Nanobody recognition of a DUF4440 protein

The target is a DUF4440 domain-containing protein from Bacteroidota, and the sequence shown may be a single domain of it.

Target sequence: MDNKLTENSILEQENKLHSAIKNGNITALDQLLHDDLLFILPSGETITKEMDLNTYRNGALKVDELLPDIEKLNIIDDMAVITLSIKLSGKFNDVPFEASYRYIRVWKKFGDGIKVIGGSGIAIR

The site spans helices and strands. The target's helices contribute residues such as I21, D52, T55 and Y56, its strands supply L41, F92, V95 through Y101, and Y103, and its loops add L33, L37 and R125. The binder is a nanobody of 124 residues.

Starting sequence: EVQLLESGGGEVQPGGSLRLSCAASGFAIDEFNMSWYRQAPGKQREWVSTITFSGNTFYAESVKGRFTISRDNAKNTLYLQMSSLRAEDTAVYYCARSRYYYGDASAWLSADVWGQGTLVTVKP

Modelled complex:
């Protein structure tokens, strides 16, 4: 009932998030993302959860590979701060692409699950 | 100023070969996904081939086995080697720098850069 936040619980949430992204699973994304999250893109633009989810509803993006590499993970009470890099490949409107990203992400434990509350990502390439 | 400049187009007989070049300035081509597109008269522009920043190559089914994309990073130049050319390959060919795509729950789009095009004509 009262599960403490552990490194393994955060790694499990990261895996769920990456799987949901790879499969375009909006229901899973909705459960993993806090309603009030804020994320800053490399462009400097702030995006919300609803803006995030709309990216997948449009169907233009297809993910072929998503390869995460965890860098550092700190548990801080009911929160966790993680940095990682992700190599991504896929198609946008049927045109193949590759991208590499580096992220910082904050997870927080709530009564109904462990959810992303914020972060930032940059393109490495 | 970011620019792409195609060259190497011309007229060729069926079964012939041409090599297109695309000189880039203002950015390093090995830091982006680079693509060739083509547009025949009265038709929509279509994707032909992509080389990703890691060097992986991809081709439209219509050109697979006949076209080869490559790059010379020291010259900052993209190439398209075309062989076994057919009448349906007649088009203006464009090189392009591909947009960044983010695969998490968000998308970020950067402006595409296009060259002016080079005409390839395959005689009947």
């Amino acid at each position: 009932m009262d599960n403490k936040l552990t490194e393994n619980s955060i790694l499990e949430q990261e895996n769920k998030l990456h799987s949901a992204i790879k499969n375009g699973n909006i229901t899973a994304l909705d459960q993993l993302l806090h309603d009030d999250l804020l994320f800053i893109l490399p462009s400097g633009e702030t995006i919300t959860k609803e803006m995030d989810l709309n990216t997948y509803r449009n169907g233009a993006l297809k993910v072929d590979e998503l390869l995460p590499d965890i860098e550092k993970l700190n548990i801080i009470d009911d929160m966790a701060v993680i940095t990682l890099s992700i190599k991504l490949s896929g198609k946008f409107n049927d045109v193949p692409f590759e991208a590499s990203y580096r992220y910082i992400r904050v997870w927080k434990k709530f009564g109904d699950g462990i959810k992303v509350i914020g972060g930032s990502g940059i393109a490495i390439r | 100023e970011v620019q792409l400049l195609e060259s190497g187009g011309g007229e060729v007989q069926p079964g012939g070969s041409l090599r297109l070049s695309c000189a880039a300035s203002g950015f390093a081509i090995d830091e982006f996904n680079m693509s060739w597109y083509r547009q025949a008269p009265g038709k929509q522009r279509e994707w032909v081939s992509t080389i990703t920043f890691s060097g992986n190559t991809f081709y439209a089914e219509s050109v697979k086995g006949r076209f080869t994309i490559s790059r010379d990073n020291a010259k900052n130049t993209l190439y398209l080697q075309m062989s076994s050319l057919r009448a349906e390959d007649t088009a203006v060919y464009y090189c392009a720098r591909s947009r960044y795509y983010y695969g998490d729950a968000s998308a970020w789009l950067s402006a595409d850069v296009w060259g002016q095009g080079t005409l390839v004509t395959v005689k009947p």

All structures and binding effects described here are predictions drawn from modelled interfaces, not measurements. Each round is compared with the reference, the best design up to that point. Numbering is sequential along each chain rather than by an antibody scheme, and residues belong to the binder unless identified as the target's.

1. Grafting Y102W+D104L+A105Q onto the starting design leaves its predicted grip about the same. In CDR3, W102 packs on target L88 and Y103 as well as Y101, while L104 removes a negative charge beside target D52 and reaches target L33, L37 and F39. Position 105, however, loses target Y56 and moves its backbone hydrogen bond to target D52. Gains and losses may cancel, and the start remains the reference.

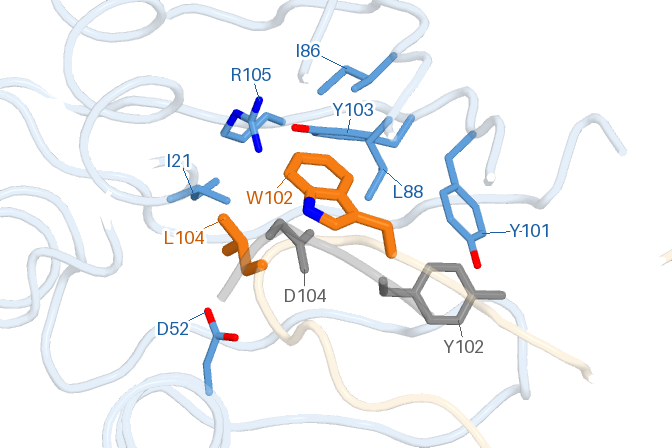
Y102W and D104L near target D52, L88, Y101 and Y103, with old side chains gray, new ones orange and target residues blue. Throughout, dashed lines are the polar contacts of just the one model drawn; the text follows the consensus of the predictions, so the two can differ.

2. When L109H is introduced, the modelled complex is tighter. Both side chains rest on target F92, so the local contact does not explain the gain. Elsewhere in CDR3, Y100 now meets target F92 too, which suggests a favorable adjustment of the loop. This variant becomes the reference.

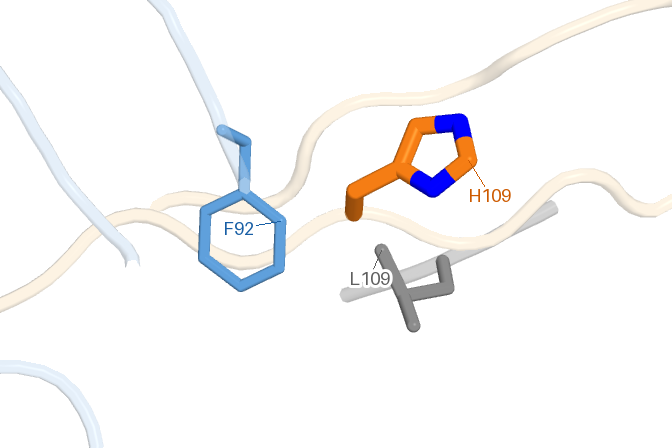
L109H beside target F92.

3. Carrying T52H+A105H+A107F, the complex is predicted to be far less stable, and the binder cannot be placed reliably. In the reference, T52 of CDR2 hydrogen-bonds to target E98, A105 lies against target L33 and D52, and A107 against target L61 and F97. Rings may crowd these positions, though no single change can be blamed. The reference stands.

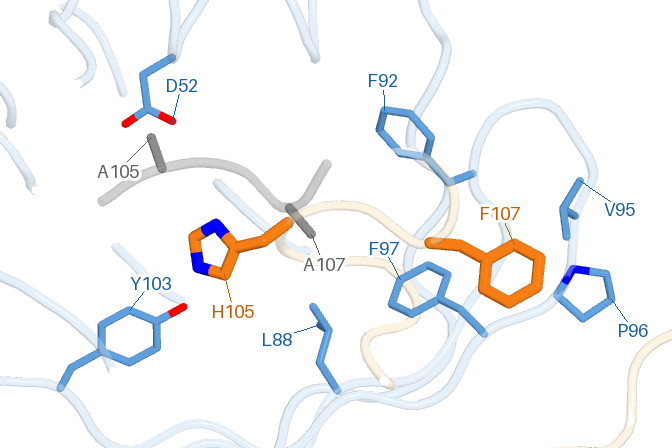
A105H and A107F laid onto the reference pose, near target D52, F92 and F97.

4. The computed effect of R99D+Y102L+D104T on binding is strongly favorable. R99 only grazes target Y101, whereas D99 forms a salt bridge with target R125. T104 replaces the like-charge encounter with target D52 by a backbone hydrogen bond and packs on target L37 and V116. The smaller L102 gives up target I21 and I86 but keeps L88, Y101 and Y103. Better charge matching in CDR3 is a plausible cause, although none of the changes is tested alone. All three are carried forward.

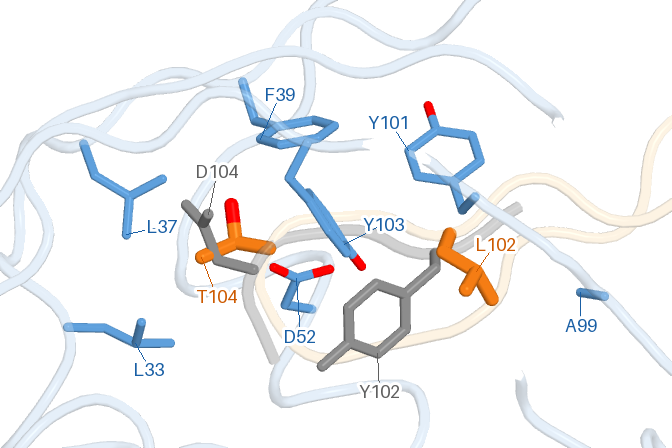
D104T and Y102L among target L37, D52, Y101 and Y103.

5. According to the prediction, the N56Y+Y100W+W108K variant binds worse than the reference. Position 56 in CDR2 loses its hydrogen bond to target E98, while W100 preserves the packing on target F92 and F97. K108 gains a salt bridge with target E45 but forfeits the tryptophan's contacts with target I47, M51, D52 and T55. The ion pair may not repay these losses, and the changes are dropped.

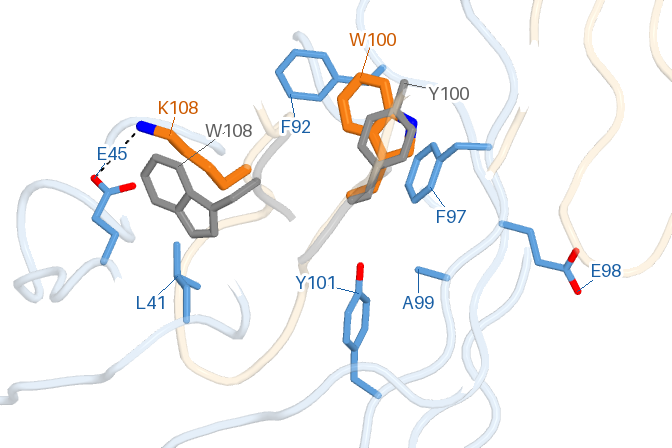
Y100W and W108K near target L41, E45, F92 and F97.

6. Our model suggests that S106M hinders recognition of the target. This CDR3 serine lies against target D52 and T55 and hydrogen-bonds to the latter. Methionine extends the packing to target Y56 but loses the bond, which appears to matter more than the added nonpolar contact. Serine stays.

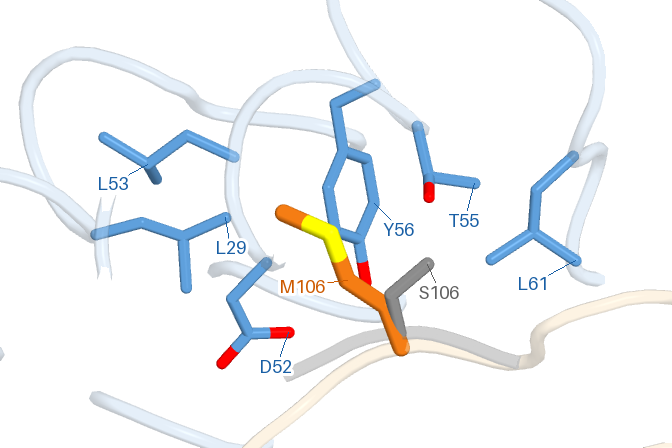
S106M against target D52, T55 and Y56.

7. Grafting F58P onto the reference loosens its predicted grip. Both residues touch target P96, so the contacts offer no clear explanation. Proline presents less surface and restricts the backbone, either of which could disturb this end of CDR2. Phenylalanine is kept.

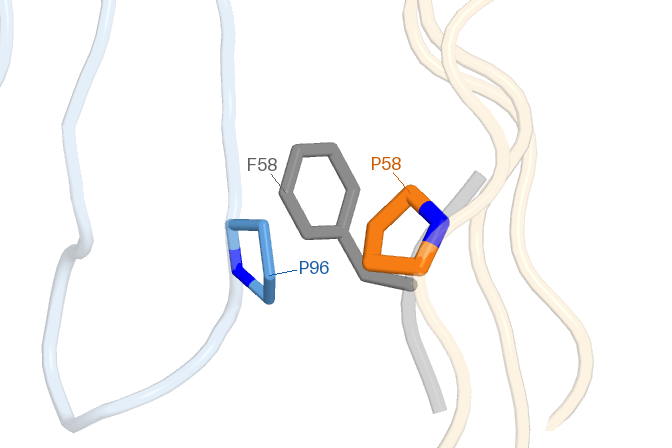
F58P beside target P96.

8. When F53H+G103F+A105V is introduced, the modelled complex is much weaker. H53 loses target A99, and its neighbor S54 loses a backbone hydrogen bond to target E98. F103 reaches target L41, I47 and D52 but lacks the glycine's backbone bond to target Y103. V105 adds hydrophobic contacts while giving up its backbone bond to target D52. The extra packing seems a poor exchange for these bonds, and the reference is unchanged.

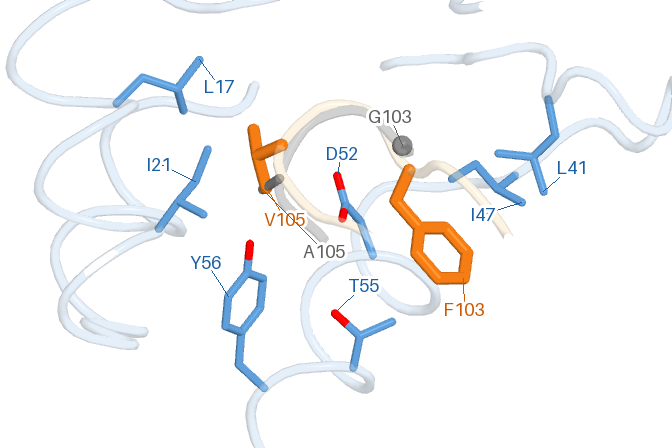
A105V and G103F among target I21, L41, I47, D52 and Y56.

9. Carrying F53H alone, the modelled complex appears far less stable than the reference. Phenylalanine covers target E98 and A99, whereas histidine merely brushes target R125. Again S54 loses its backbone bond to target E98, and A107 leaves target F97. The more polar ring may unseat CDR2 and could account for much of the loss in round 8. It is not retained.

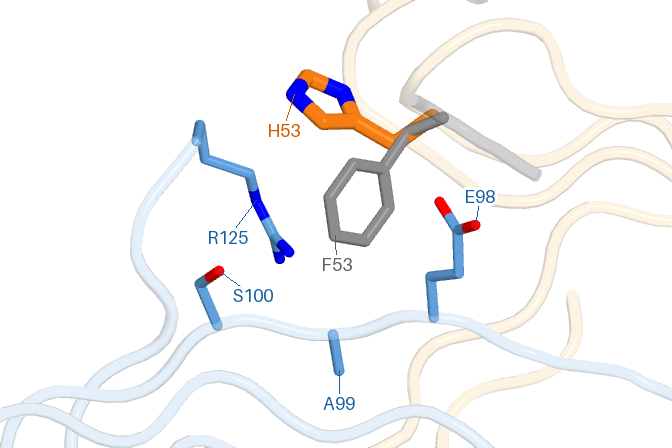
F53H near target E98, A99 and R125.

10. The predicted effect of F32L on binding is detrimental. Either side chain at this CDR1 position packs against target R125, so the contacts leave the cause open. An aromatic face can interact with arginine's charged group in a way that leucine cannot, which may be the difference. F32 remains.

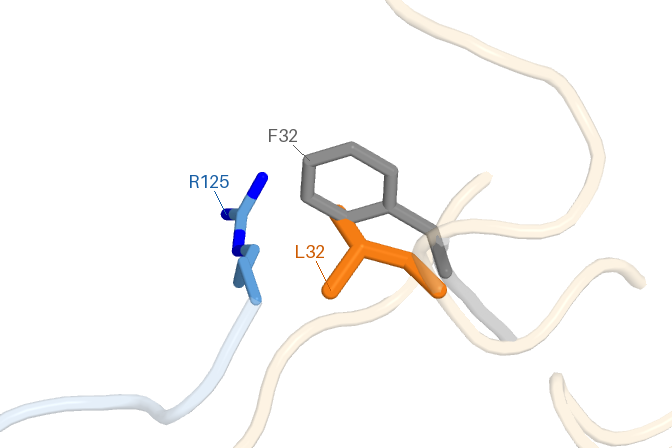
F32L beside target R125.

11. According to the prediction, the N33T variant binds far worse than the reference. N33 in CDR1 rests on target F97 and hydrogen-bonds to the backbone of target E98, while threonine makes only glancing contact with target P96 and E98. Though also polar, it is probably too short to make the same bond. Asparagine is kept.

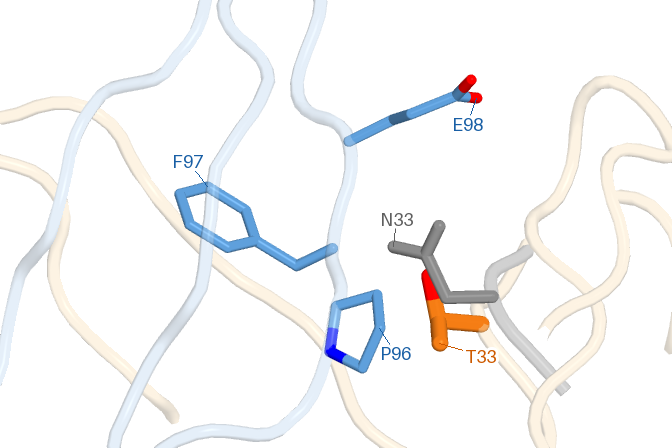
N33T near target P96, F97 and E98.

12. Our model suggests that T50R+Y100F+L102D severely hinders recognition. In CDR2, R50 turns a marginal contact into packing on target V95 and a hydrogen bond to the backbone of target P96. However, F100 leaves target F92 and F97, and D102 loses target L88 and A99 despite bonding to target Y101 and Y103. The salt bridge from D99 to target R125 also disappears. A charge in the largely nonpolar surroundings of position 102 may displace CDR3, but its share is not isolated. None of the changes is kept.

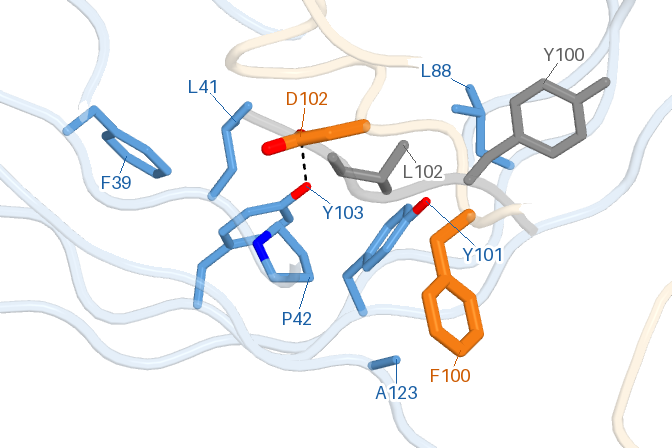
L102D and Y100F among target L88, Y101, Y103 and A123.

13. Grafting A105F onto the reference loosens its computed grip. Alanine fits against target I21 and L29, with backbone bonds to target D52 and Y56. Phenylalanine instead meets target L33 and L37 and loses the bond to target Y56. Its neighbors suffer too, T104 losing its backbone bond to target D52 and S106 its packing on target T55. The ring probably pushes the loop out of position, and alanine stays.

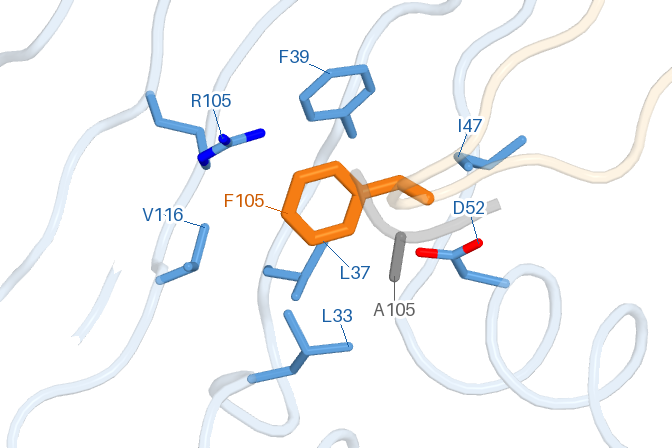
A105F near target L33, L37 and D52.

14. When N33Y+S54R+Y100A is introduced, the predicted complex is much weaker, with no dependable binding geometry. The changes replace the N33 and S54 side chains that hydrogen-bond to target E98 and remove the ring that covers target F92 and F97. Round 11 makes the loss of N33 a likely contributor, though the damage cannot be apportioned. The reference holds.

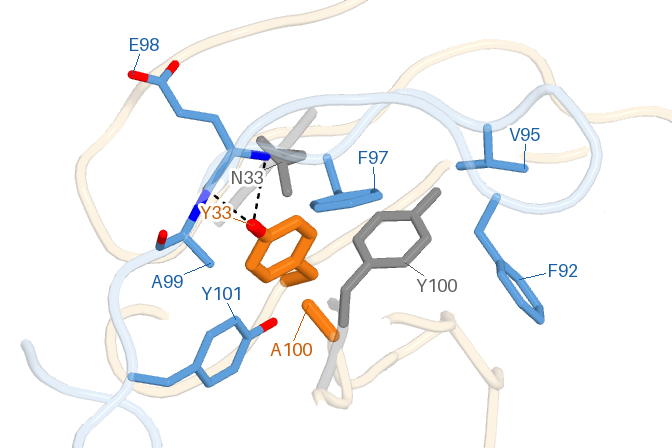
Y100A and N33Y with target F92, F97 and E98.

15. Carrying F53I+N56R+H109L, the modelled complex appears more stable than the reference. I53 exchanges packing on target E98 and A99 for a backbone bond to target E98, while R56 loses the asparagine's bond to that residue. L109 reaches target V95 and F97 in addition to F92, T50 settles on target P96, and Y100 on target Y101. Since histidine is preferred in round 2, the return of leucine may either suit this altered background or be offset by the other changes. The variant becomes the reference.

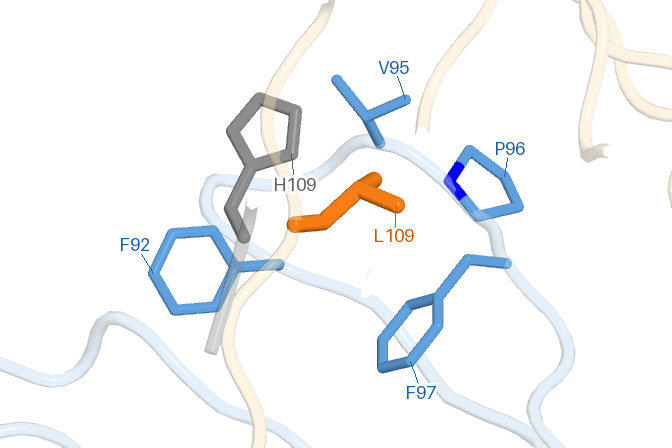
H109L against target F92, V95 and F97.

16. The computed effect of F32R+S106A+L109V on binding is strongly detrimental. Arginine at position 32 abandons target R125, perhaps through charge repulsion, and D99 loses its salt bridge to the same residue. A106 lacks the serine's hydrogen bond to target T55, and the shorter V109 no longer reaches target V95. A new salt bridge between R56 and target E98 apparently fails to compensate, and the changes are dropped.

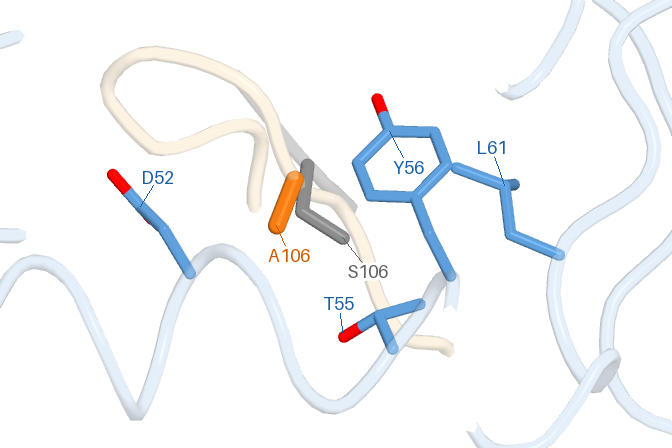
S106A near target D52, T55 and Y56.

The best design is that of round 15, which is predicted to bind far better than the start. It differs by F53I+N56R+R99D+Y102L+D104T, position 109 having returned to leucine.

Final sequence: EVQLLESGGGEVQPGGSLRLSCAASGFAIDEFNMSWYRQAPGKQREWVSTITISGRTFYAESVKGRFTISRDNAKNTLYLQMSSLRAEDTAVYYCARSDYYLGTASAWLSADVWGQGTLVTVKP

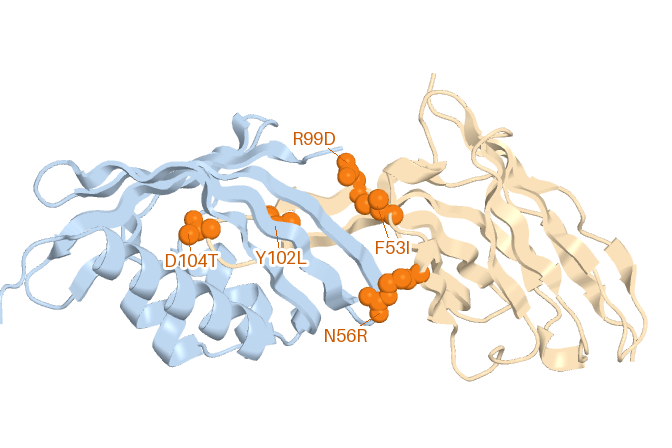
The final complex, with the target pale blue, the binder pale orange and side chains that differ from the start as orange spheres.

The predictions favor a binder that surrounds target E98 with hydrogen bonds, supplied by N33, T52, S54 and the backbone of position 53. Phenylalanine or isoleucine is accommodated at 53, and phenylalanine is preferred at 32 and 58, against target R125 and P96 respectively. In CDR3, the favored combination places an acid at 99 facing target R125, a nonpolar side chain at 102 against target Y101 and Y103, and a neutral residue at 104 beside target D52. Along the target's helices, a compact alanine at 105 and a hydrogen-bonding serine at 106 fit well. Y100, W108 and leucine or histidine at 109 cover the hydrophobic surface around target F92 and F97.

The clearest changes to avoid are those predicted to weaken binding on their own: above all N33T and F53H, then F32L, F58P, A105F and S106M. Combined changes also argue, less directly, against arginine at 32, an acid at 102, lysine at 108 and bulky rings at 52, 103 or 107. Across this site, the predictions generally favor preserving the existing hydrogen bonds over adding bulk at their expense.